# Substitutions in a nanobody against a chagasin domain protein

The starting design was a 121-residue nanobody (VHH), modelled with its three CDR loops against strands and neighbouring loops of the target, a proteinase inhibitor I42 chagasin domain-containing protein from Acidobacteriaceae. All structures and changes in binding described here were computed, not measured.

Target sequence: MSETQLPDHVDLQVNEEVSIVLPSVGLSGYVWQLQQSGNSGVAEAALRREKIEGAGIGRAAPEKLVIHAAAPGKLTLNLALRRPWEHDSAPLQSHTLEIDVT

Starting design: QVQLVETGGGSVQAGDSLTLSCAASERISDDYVVGWYRQVPGKEREPVAALIWDYGYTNYADSVEGRFTISRDNAKNTMYLRMSSLKPEDTAVYYCAAMDLNEPDWRFHYWGQGTQVTVSS

This is the structural model for those sequences.
């Protein structure tokens, strides 16, 4: 899987929803971890992952970041690509996304 | 609350195979990681193998790669660790654990009580 650039900033109006496909790597077991900082009442953000039918080494479901704008304000999302069982090690990739809701 | 129960531990000789089972009390949700940890007395628990339940991704500690295989049976809500070519250094208490990927702290909140595996020379 090739790398995809993520935006550094997203402008949303209240009640708008956006989905951003997250880049994946060809390494098994890496998934995106989402952490929020700032006022959580501004937006709801979550990661969505599609099921993979059957066992599949090297098959990755796309992860999507879904953001629903709830109230005017600013919110920061921190994304880190990690293996969940290696939580304490440095992430393979990281990204900060600024959300501005009007 | 998910409860996890390990079975299948025991005493075997070096070179033998053994399969551990981990049954969950409730259906594991789509975004859970389940895995095996092991602990030698006086040392910290160390990861052995992990499976992202619905995605089928697996990962193994370097010390067990090629010898251990993690798998699941969705119909039985059970995870397995097949251990082959066992060595004395694999002697430990093996714990099954589960983590919800949607929780931001990414900690294993659910643990079994452990099952002893002893490998003699």

Numbering is sequential along each chain and follows no antibody scheme. In CDR3, Leu101 and Trp106 lay against target Val31 and Pro84. CDR2 reached target Trp85 and the loops around Gly29 and Ala60. In CDR1, Asp30 and Asp31 formed salt bridges with target Lys51 and Arg49, respectively. Each round was compared with the working design, the best so far, and only improvements were carried forward.

## 1. p.Asp105Asn

Predicted affinity was essentially unchanged by p.Asp105Asn. Binder Asp105 in CDR3 only grazed target Gln33, and asparagine found no lasting partner, so the charge probably mattered little.

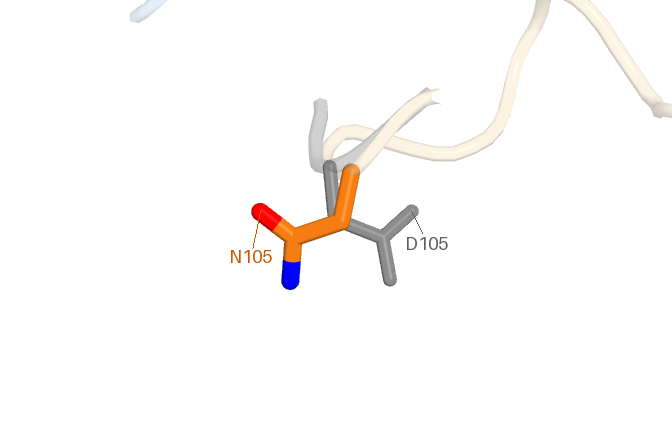
The p.Asp105Asn site, with the old side chain gray and the new one orange; target residues, blue in close-ups, are too distant to appear here. The close-ups each come from a single predicted structure, whose polar contacts are dashed; the text counts only contacts that most of the models share.

## 2. p.Leu101Trp

With p.Leu101Trp, predicted affinity decreased sharply. Binder Leu101 had nestled among target Val31, Arg49 and Pro84. The variant could not be placed reliably, so its contacts are unknown, although tryptophan may simply have been too large for the space.

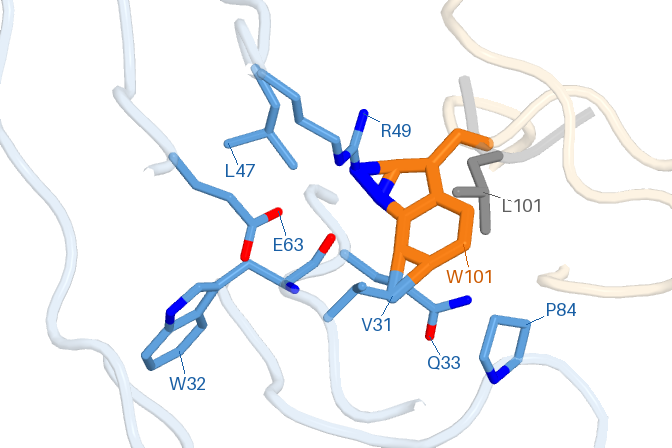
Binder p.Leu101Trp with target Val31, Arg49 and Pro84.

## 3. p.Asp54Trp

The CDR2 substitution p.Asp54Trp was predicted to strengthen binding and entered the working design. Aspartate had rested against target Lys51, whereas tryptophan lay against target Arg49 and Glu63 and hydrogen-bonded to the backbone of Glu50. A broad ring can cover the flat guanidinium group and aliphatic stems of such charged residues, which may have outweighed the lost contact between binder Val33 and target Trp85.

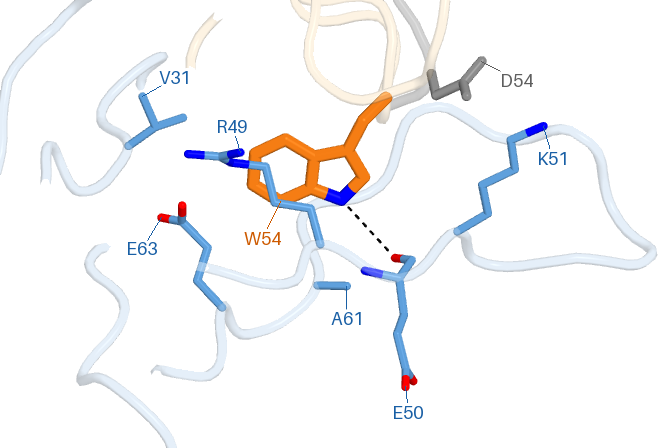
Binder p.Asp54Trp beside target Arg49, Glu50, Lys51 and Glu63.

## 4. p.Tyr57Ser

The predicted effect of p.Tyr57Ser was neutral, and it was not kept. In the working design, binder Tyr57 in CDR2 contacted target Leu27, Ser28, Gly29 and Trp85. Serine instead hydrogen-bonded to target Ser28 and the Gly29 backbone, while binder Pro104 lost its backbone hydrogen bond to target Gln35. The gains and losses apparently balanced.

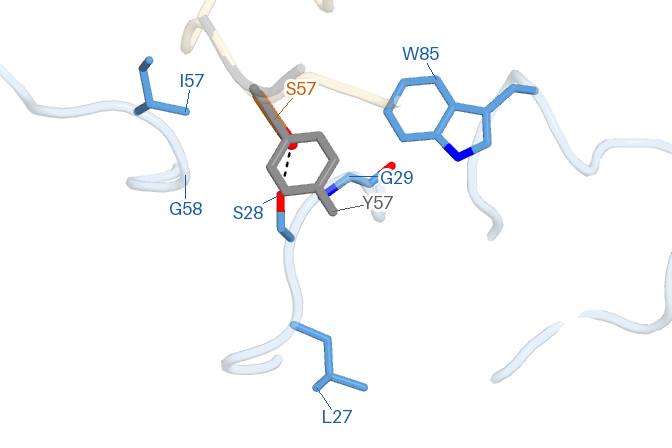
Binder p.Tyr57Ser near target Leu27, Ser28, Gly29 and Trp85.

## 5. p.Asp31Leu

Predicted affinity was lower with p.Asp31Leu. Leucine still touched target Arg49 but could not form the aspartate's salt bridge. Binder Val33 regained contact with target Trp85, which seemingly did not compensate for the missing charge pair.

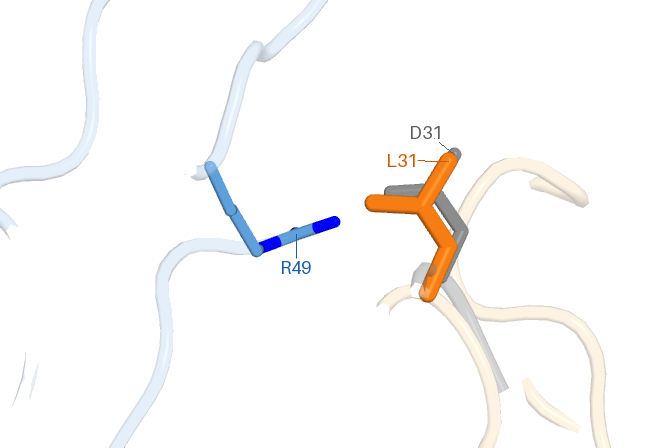
Binder p.Asp31Leu next to target Arg49.

## 6. p.Trp54Glu

The substitution p.Trp54Glu had a negative predicted effect. Glutamate left target Arg49 and Glu63 for Lys51, touching it and hydrogen-bonding to its backbone. Nearby, binder Tyr55 gained contact with target Val31 and Arg49, and binder Tyr57 exchanged target Ser28 and Trp85 for Ala60. Like the original aspartate, this acid appeared a poor replacement for a ring.

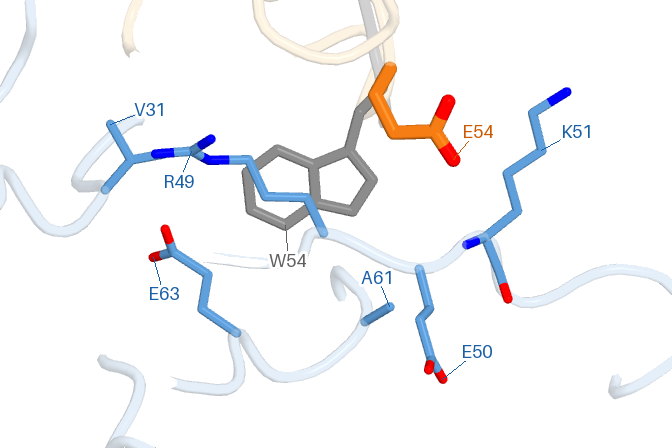
Binder p.Trp54Glu with target Arg49, Lys51 and Glu63.

## 7. p.Leu101Asn

Binding was predicted to weaken greatly with p.Leu101Asn. Asparagine hydrogen-bonded to target Gln33 and the Trp32 backbone but gave up leucine's contacts with target Val31, Arg49 and Pro84. Binder Trp106 also lost target Val31 and Trp32 while gaining Gln35, and binder Pro104 lost its hydrogen bond to target Gln33. The polar side chain seemed to unsettle the surrounding hydrophobic cluster.

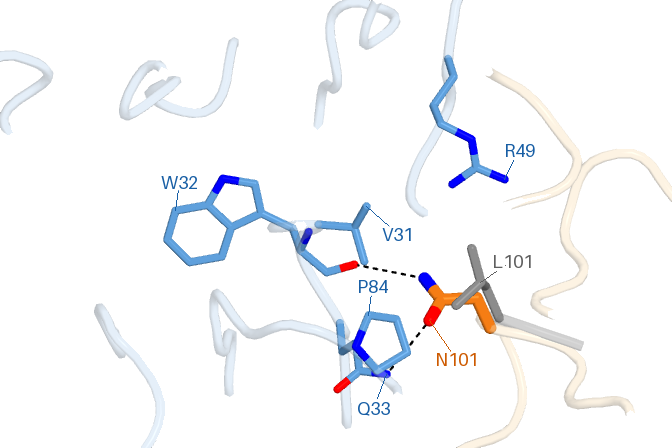
Binder p.Leu101Asn among target Val31, Trp32, Gln33, Arg49 and Pro84.

## 8. p.Tyr57Thr + p.Leu101Ile

Together, p.Tyr57Thr + p.Leu101Ile decreased predicted affinity. Threonine kept only faint contact with target Gly29 and Trp85, losing Leu27 and Ser28. Isoleucine, which branches closer to the backbone than leucine, retained target Val31 and Arg49 but not Pro84. Either loss could have been responsible, since neither substitution was tried alone.

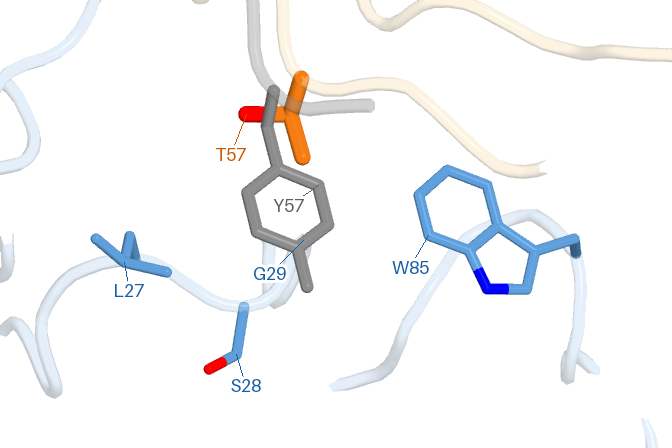
Binder p.Tyr57Thr near target Leu27, Ser28, Gly29 and Trp85.

## 9. p.Tyr55Asp

With p.Tyr55Asp, predicted affinity stayed about level. Binder Tyr55 in CDR2 had lain along target Leu27, Gly58, Arg59 and Ala60 and hydrogen-bonded to the Gly29 backbone. Aspartate merely brushed target Gly58 and Ala60, while binder Asp30 gained contact with target Arg49. The tyrosine's extensive contacts may therefore have contributed little overall.

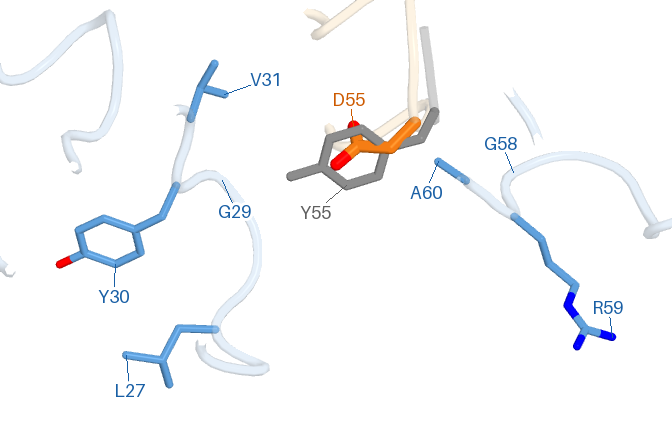
Binder p.Tyr55Asp with target Leu27, Gly29, Gly58, Arg59 and Ala60.

## 10. p.Leu101Glu + p.Asp105Gly

The predicted effect of p.Leu101Glu + p.Asp105Gly was strongly negative. No dependable arrangement of the complex emerged. Leucine had contacted target Val31, Arg49 and Pro84, whereas aspartate had only skimmed target Gln33 and His87. A charge in leucine's largely nonpolar site was a plausible cause, but added loop flexibility from glycine could not be excluded.

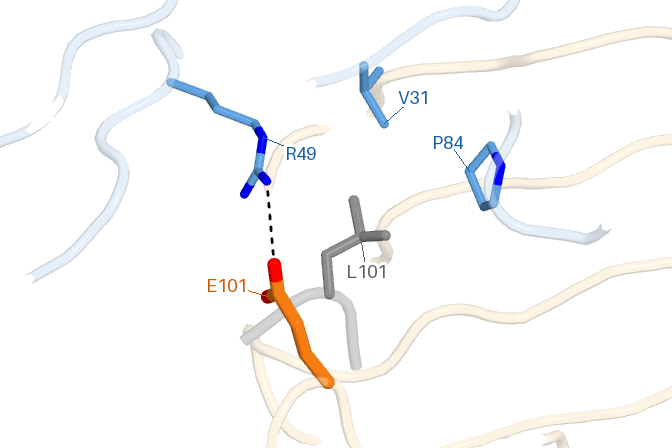
Binder p.Leu101Glu with target Val31, Arg49 and Pro84.

## 11. p.Tyr55Leu + p.Tyr57Ser

Predicted affinity increased with p.Tyr55Leu + p.Tyr57Ser, and both joined Trp54 in the working design. The tyrosines had spread over the target loops around Gly29 and Ala60. In their place, leucine lightly touched target Tyr30, Val31 and Ala60, and serine hydrogen-bonded to target Ser28. Binder Ile52 also reached target Pro84.

Smaller side chains may have let CDR2 settle more favorably. Because serine alone had been neutral in round 4, the gain appeared to require leucine, either by itself or in cooperation with serine.

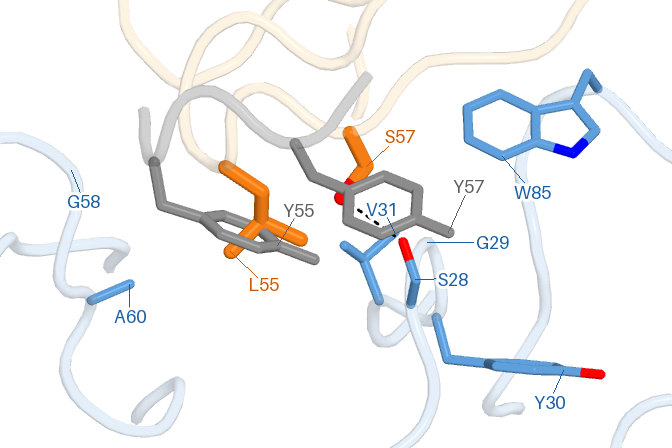
Binder p.Tyr55Leu + p.Tyr57Ser beside target Ser28, Tyr30, Val31 and Ala60.

## 12. p.Trp54Asp + p.Thr58Phe

Predicted affinity was far lower after p.Trp54Asp + p.Thr58Phe. Tryptophan's contacts with target Val31, Arg49, Ala60 and Glu63 gave way to marginal ones with Glu50 and Lys51. Binder residue 58, previously just within reach of target Trp85, now met target Ile57 and used its backbone to hydrogen-bond to target Ser28.

The nanobody shifted, separating binder Ile52 from target Pro84 and Trp85 and breaking the bond between binder Ser57 and target Ser28. Round 3 suggested that losing the ring contributed, but the two effects were not separated.

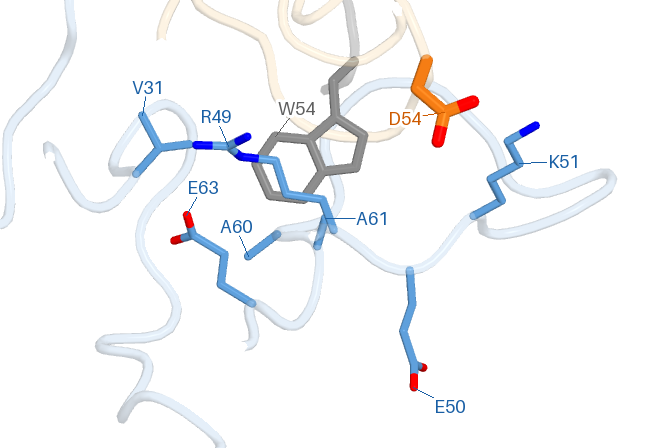
Binder p.Trp54Asp with target Val31, Arg49, Glu50, Lys51 and Glu63.

## 13. p.Asp30Asn + p.Asn59Ile

The pair p.Asp30Asn + p.Asn59Ile was predicted to weaken binding. Binder residue 30 traded its salt bridge with target Lys51 for contact with target Arg49, including a hydrogen bond to that residue's backbone. Binder residue 59 stayed against target Trp85, and binder Pro104 lost its hydrogen bond to target Gln35. The missing salt bridge may have mattered, though neither substitution was isolated.

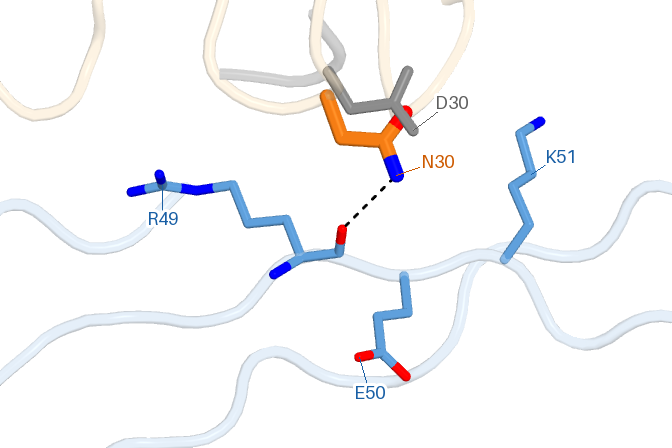
Binder p.Asp30Asn near target Arg49, Glu50 and Lys51.

## 14. p.Leu101Pro

A large decrease in predicted affinity followed p.Leu101Pro. Proline lost target Val31 and Pro84 and scarcely reached Arg49. In CDR2, Trp54 lost target Ala60 and Glu63 and Ser57 lost its hydrogen bond, although Ile52 gained target Val31 and Leu55 settled against target Ala60. Proline's short ring probably left the site underfilled and may have distorted CDR3.

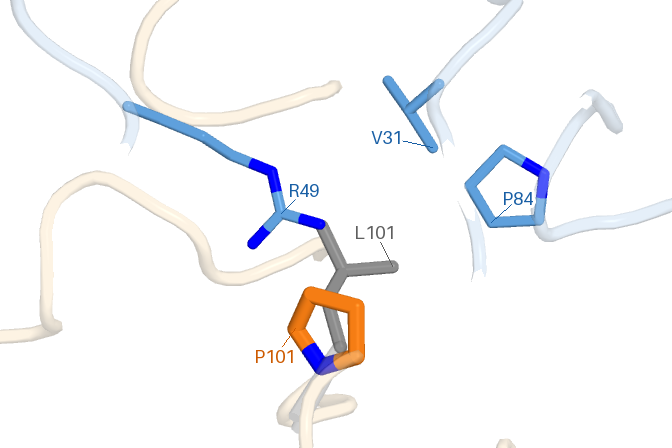
Binder p.Leu101Pro among target Val31, Arg49 and Pro84.

## 15. p.Asn59Gln

For p.Asn59Gln, the predicted effect was negative. Both asparagine and the longer glutamine rested against target Trp85 from this CDR2 position, so the contacts did not explain the difference.

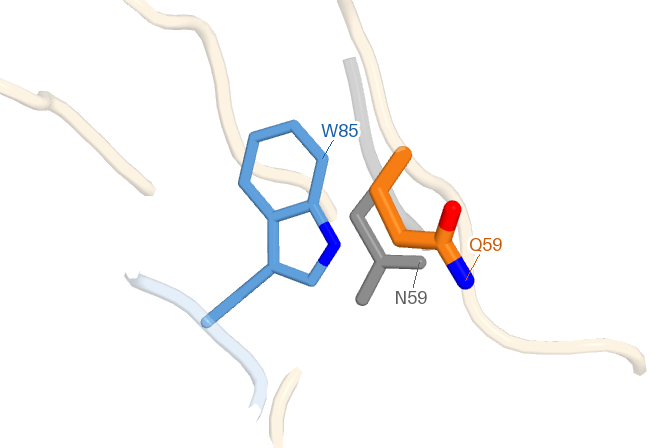
Binder p.Asn59Gln next to target Trp85.

## 16. p.Asp31Glu

Predicted affinity decreased with p.Asp31Glu. Glutamate preserved the salt bridge with target Arg49 and also lay against that residue, so no lost contact accounted for the result. Taken with round 5, this suggested that aspartate's short reach mattered as well as its charge.

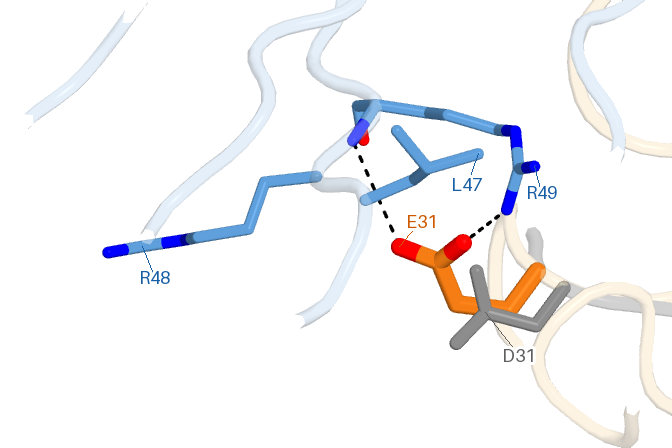
Binder p.Asp31Glu beside target Leu47, Arg48 and Arg49.

## 17. p.Trp106Val

The substitution p.Trp106Val was predicted to weaken binding severely. Binder Trp106 had spanned target Val31, Trp32, Gln33, Arg82 and Pro84. The variant's placement was too uncertain to interpret, but valine is much smaller and probably could not cover the same surface.

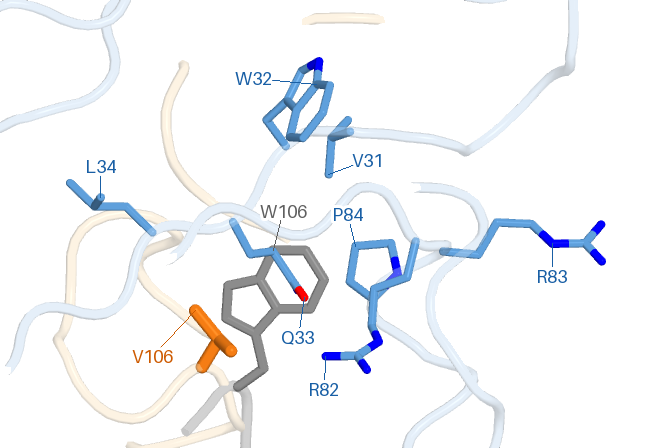
Binder p.Trp106Val with target Val31, Trp32, Gln33, Arg82 and Pro84.

## 18. p.Asn102Asp

No clear change in predicted affinity came from p.Asn102Asp. At this CDR3 position, a hydrogen bond to target Arg49 became a salt bridge. That arginine already paired with binder Asp31, so another charge may only have repaid the cost of shedding its water.

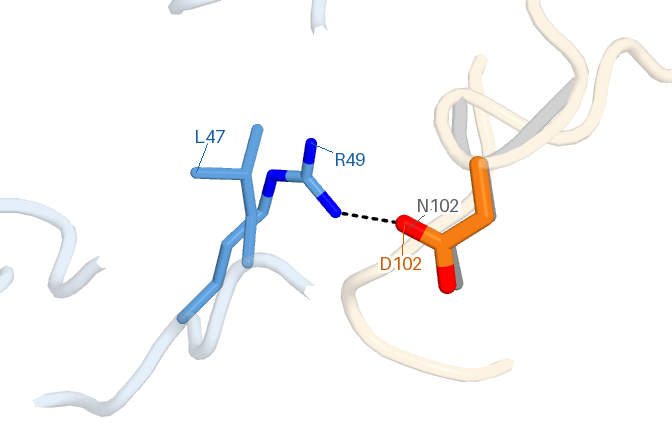
Binder p.Asn102Asp near target Leu47 and Arg49.

## 19. p.Trp54Phe

Predicted affinity was higher with p.Trp54Phe, which was kept. Phenylalanine retained target Val31, Arg49 and Glu63 and exchanged Ala60 for Glu50. Binder Asp30 gained contact with target Arg49 and Glu50, and binder Ile52 with target Val31, while binder Pro104 lost its hydrogen bond to target Gln35. The smaller ring may have preserved aromatic contact while letting its neighbours approach more closely.

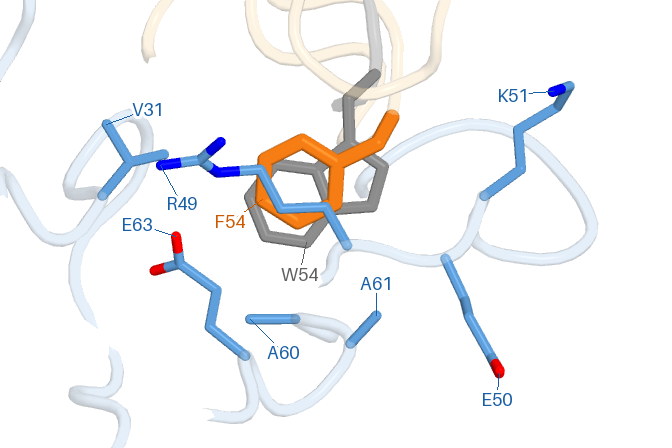
Binder p.Trp54Phe among target Val31, Arg49, Glu50 and Glu63.

## The final design and what the target favors

The best design came from round 19 and carried p.Asp54Phe + p.Tyr55Leu + p.Tyr57Ser relative to the start, all in CDR2. Its predicted affinity was far higher than that of the starting design, and its interface was modelled with confidence.

Final design: QVQLVETGGGSVQAGDSLTLSCAASERISDDYVVGWYRQVPGKEREPVAALIWFLGSTNYADSVEGRFTISRDNAKNTMYLRMSSLKPEDTAVYYCAAMDLNEPDWRFHYWGQGTQVTVSS

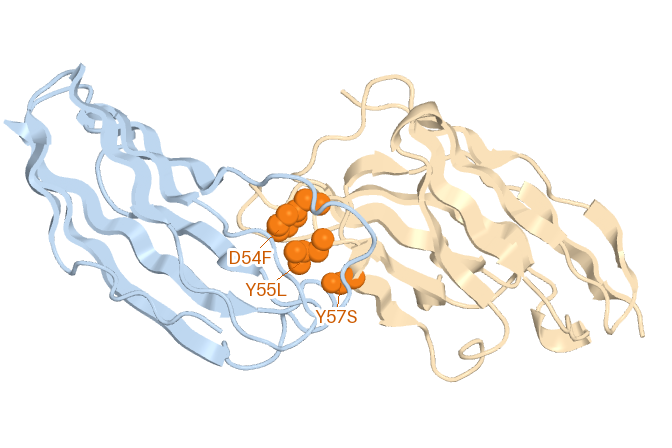
The whole final complex, with the target pale blue, the binder pale orange and the side chains that differ from the start as orange spheres.

The predictions favored a hydrophobic core over target Val31 and Pro84, supplied by binder Leu101 and Trp106. Bulky, polar and proline replacements for Leu101 all carried large predicted penalties, as did shrinking Trp106 to valine. In CDR2, they favored an aromatic residue at 54 against target Arg49 and Glu63, with phenylalanine ahead of tryptophan and both ahead of the acids. Binder Leu55 with Ser57 was preferred to the original tyrosines.

Around that core, the predictions favored short polar side chains on the binder: Asp31 paired with target Arg49, Asn59 beside target Trp85 and, less certainly, Asp30 paired with target Lys51. Lengthening binder residue 31 or 59 was unfavorable even with the chemistry preserved, and adding a charge at 102 or removing one at 105 brought no predicted benefit. Above all, they argued against trading the nonpolar contacts of binder positions 54 and 101 for hydrogen bonds.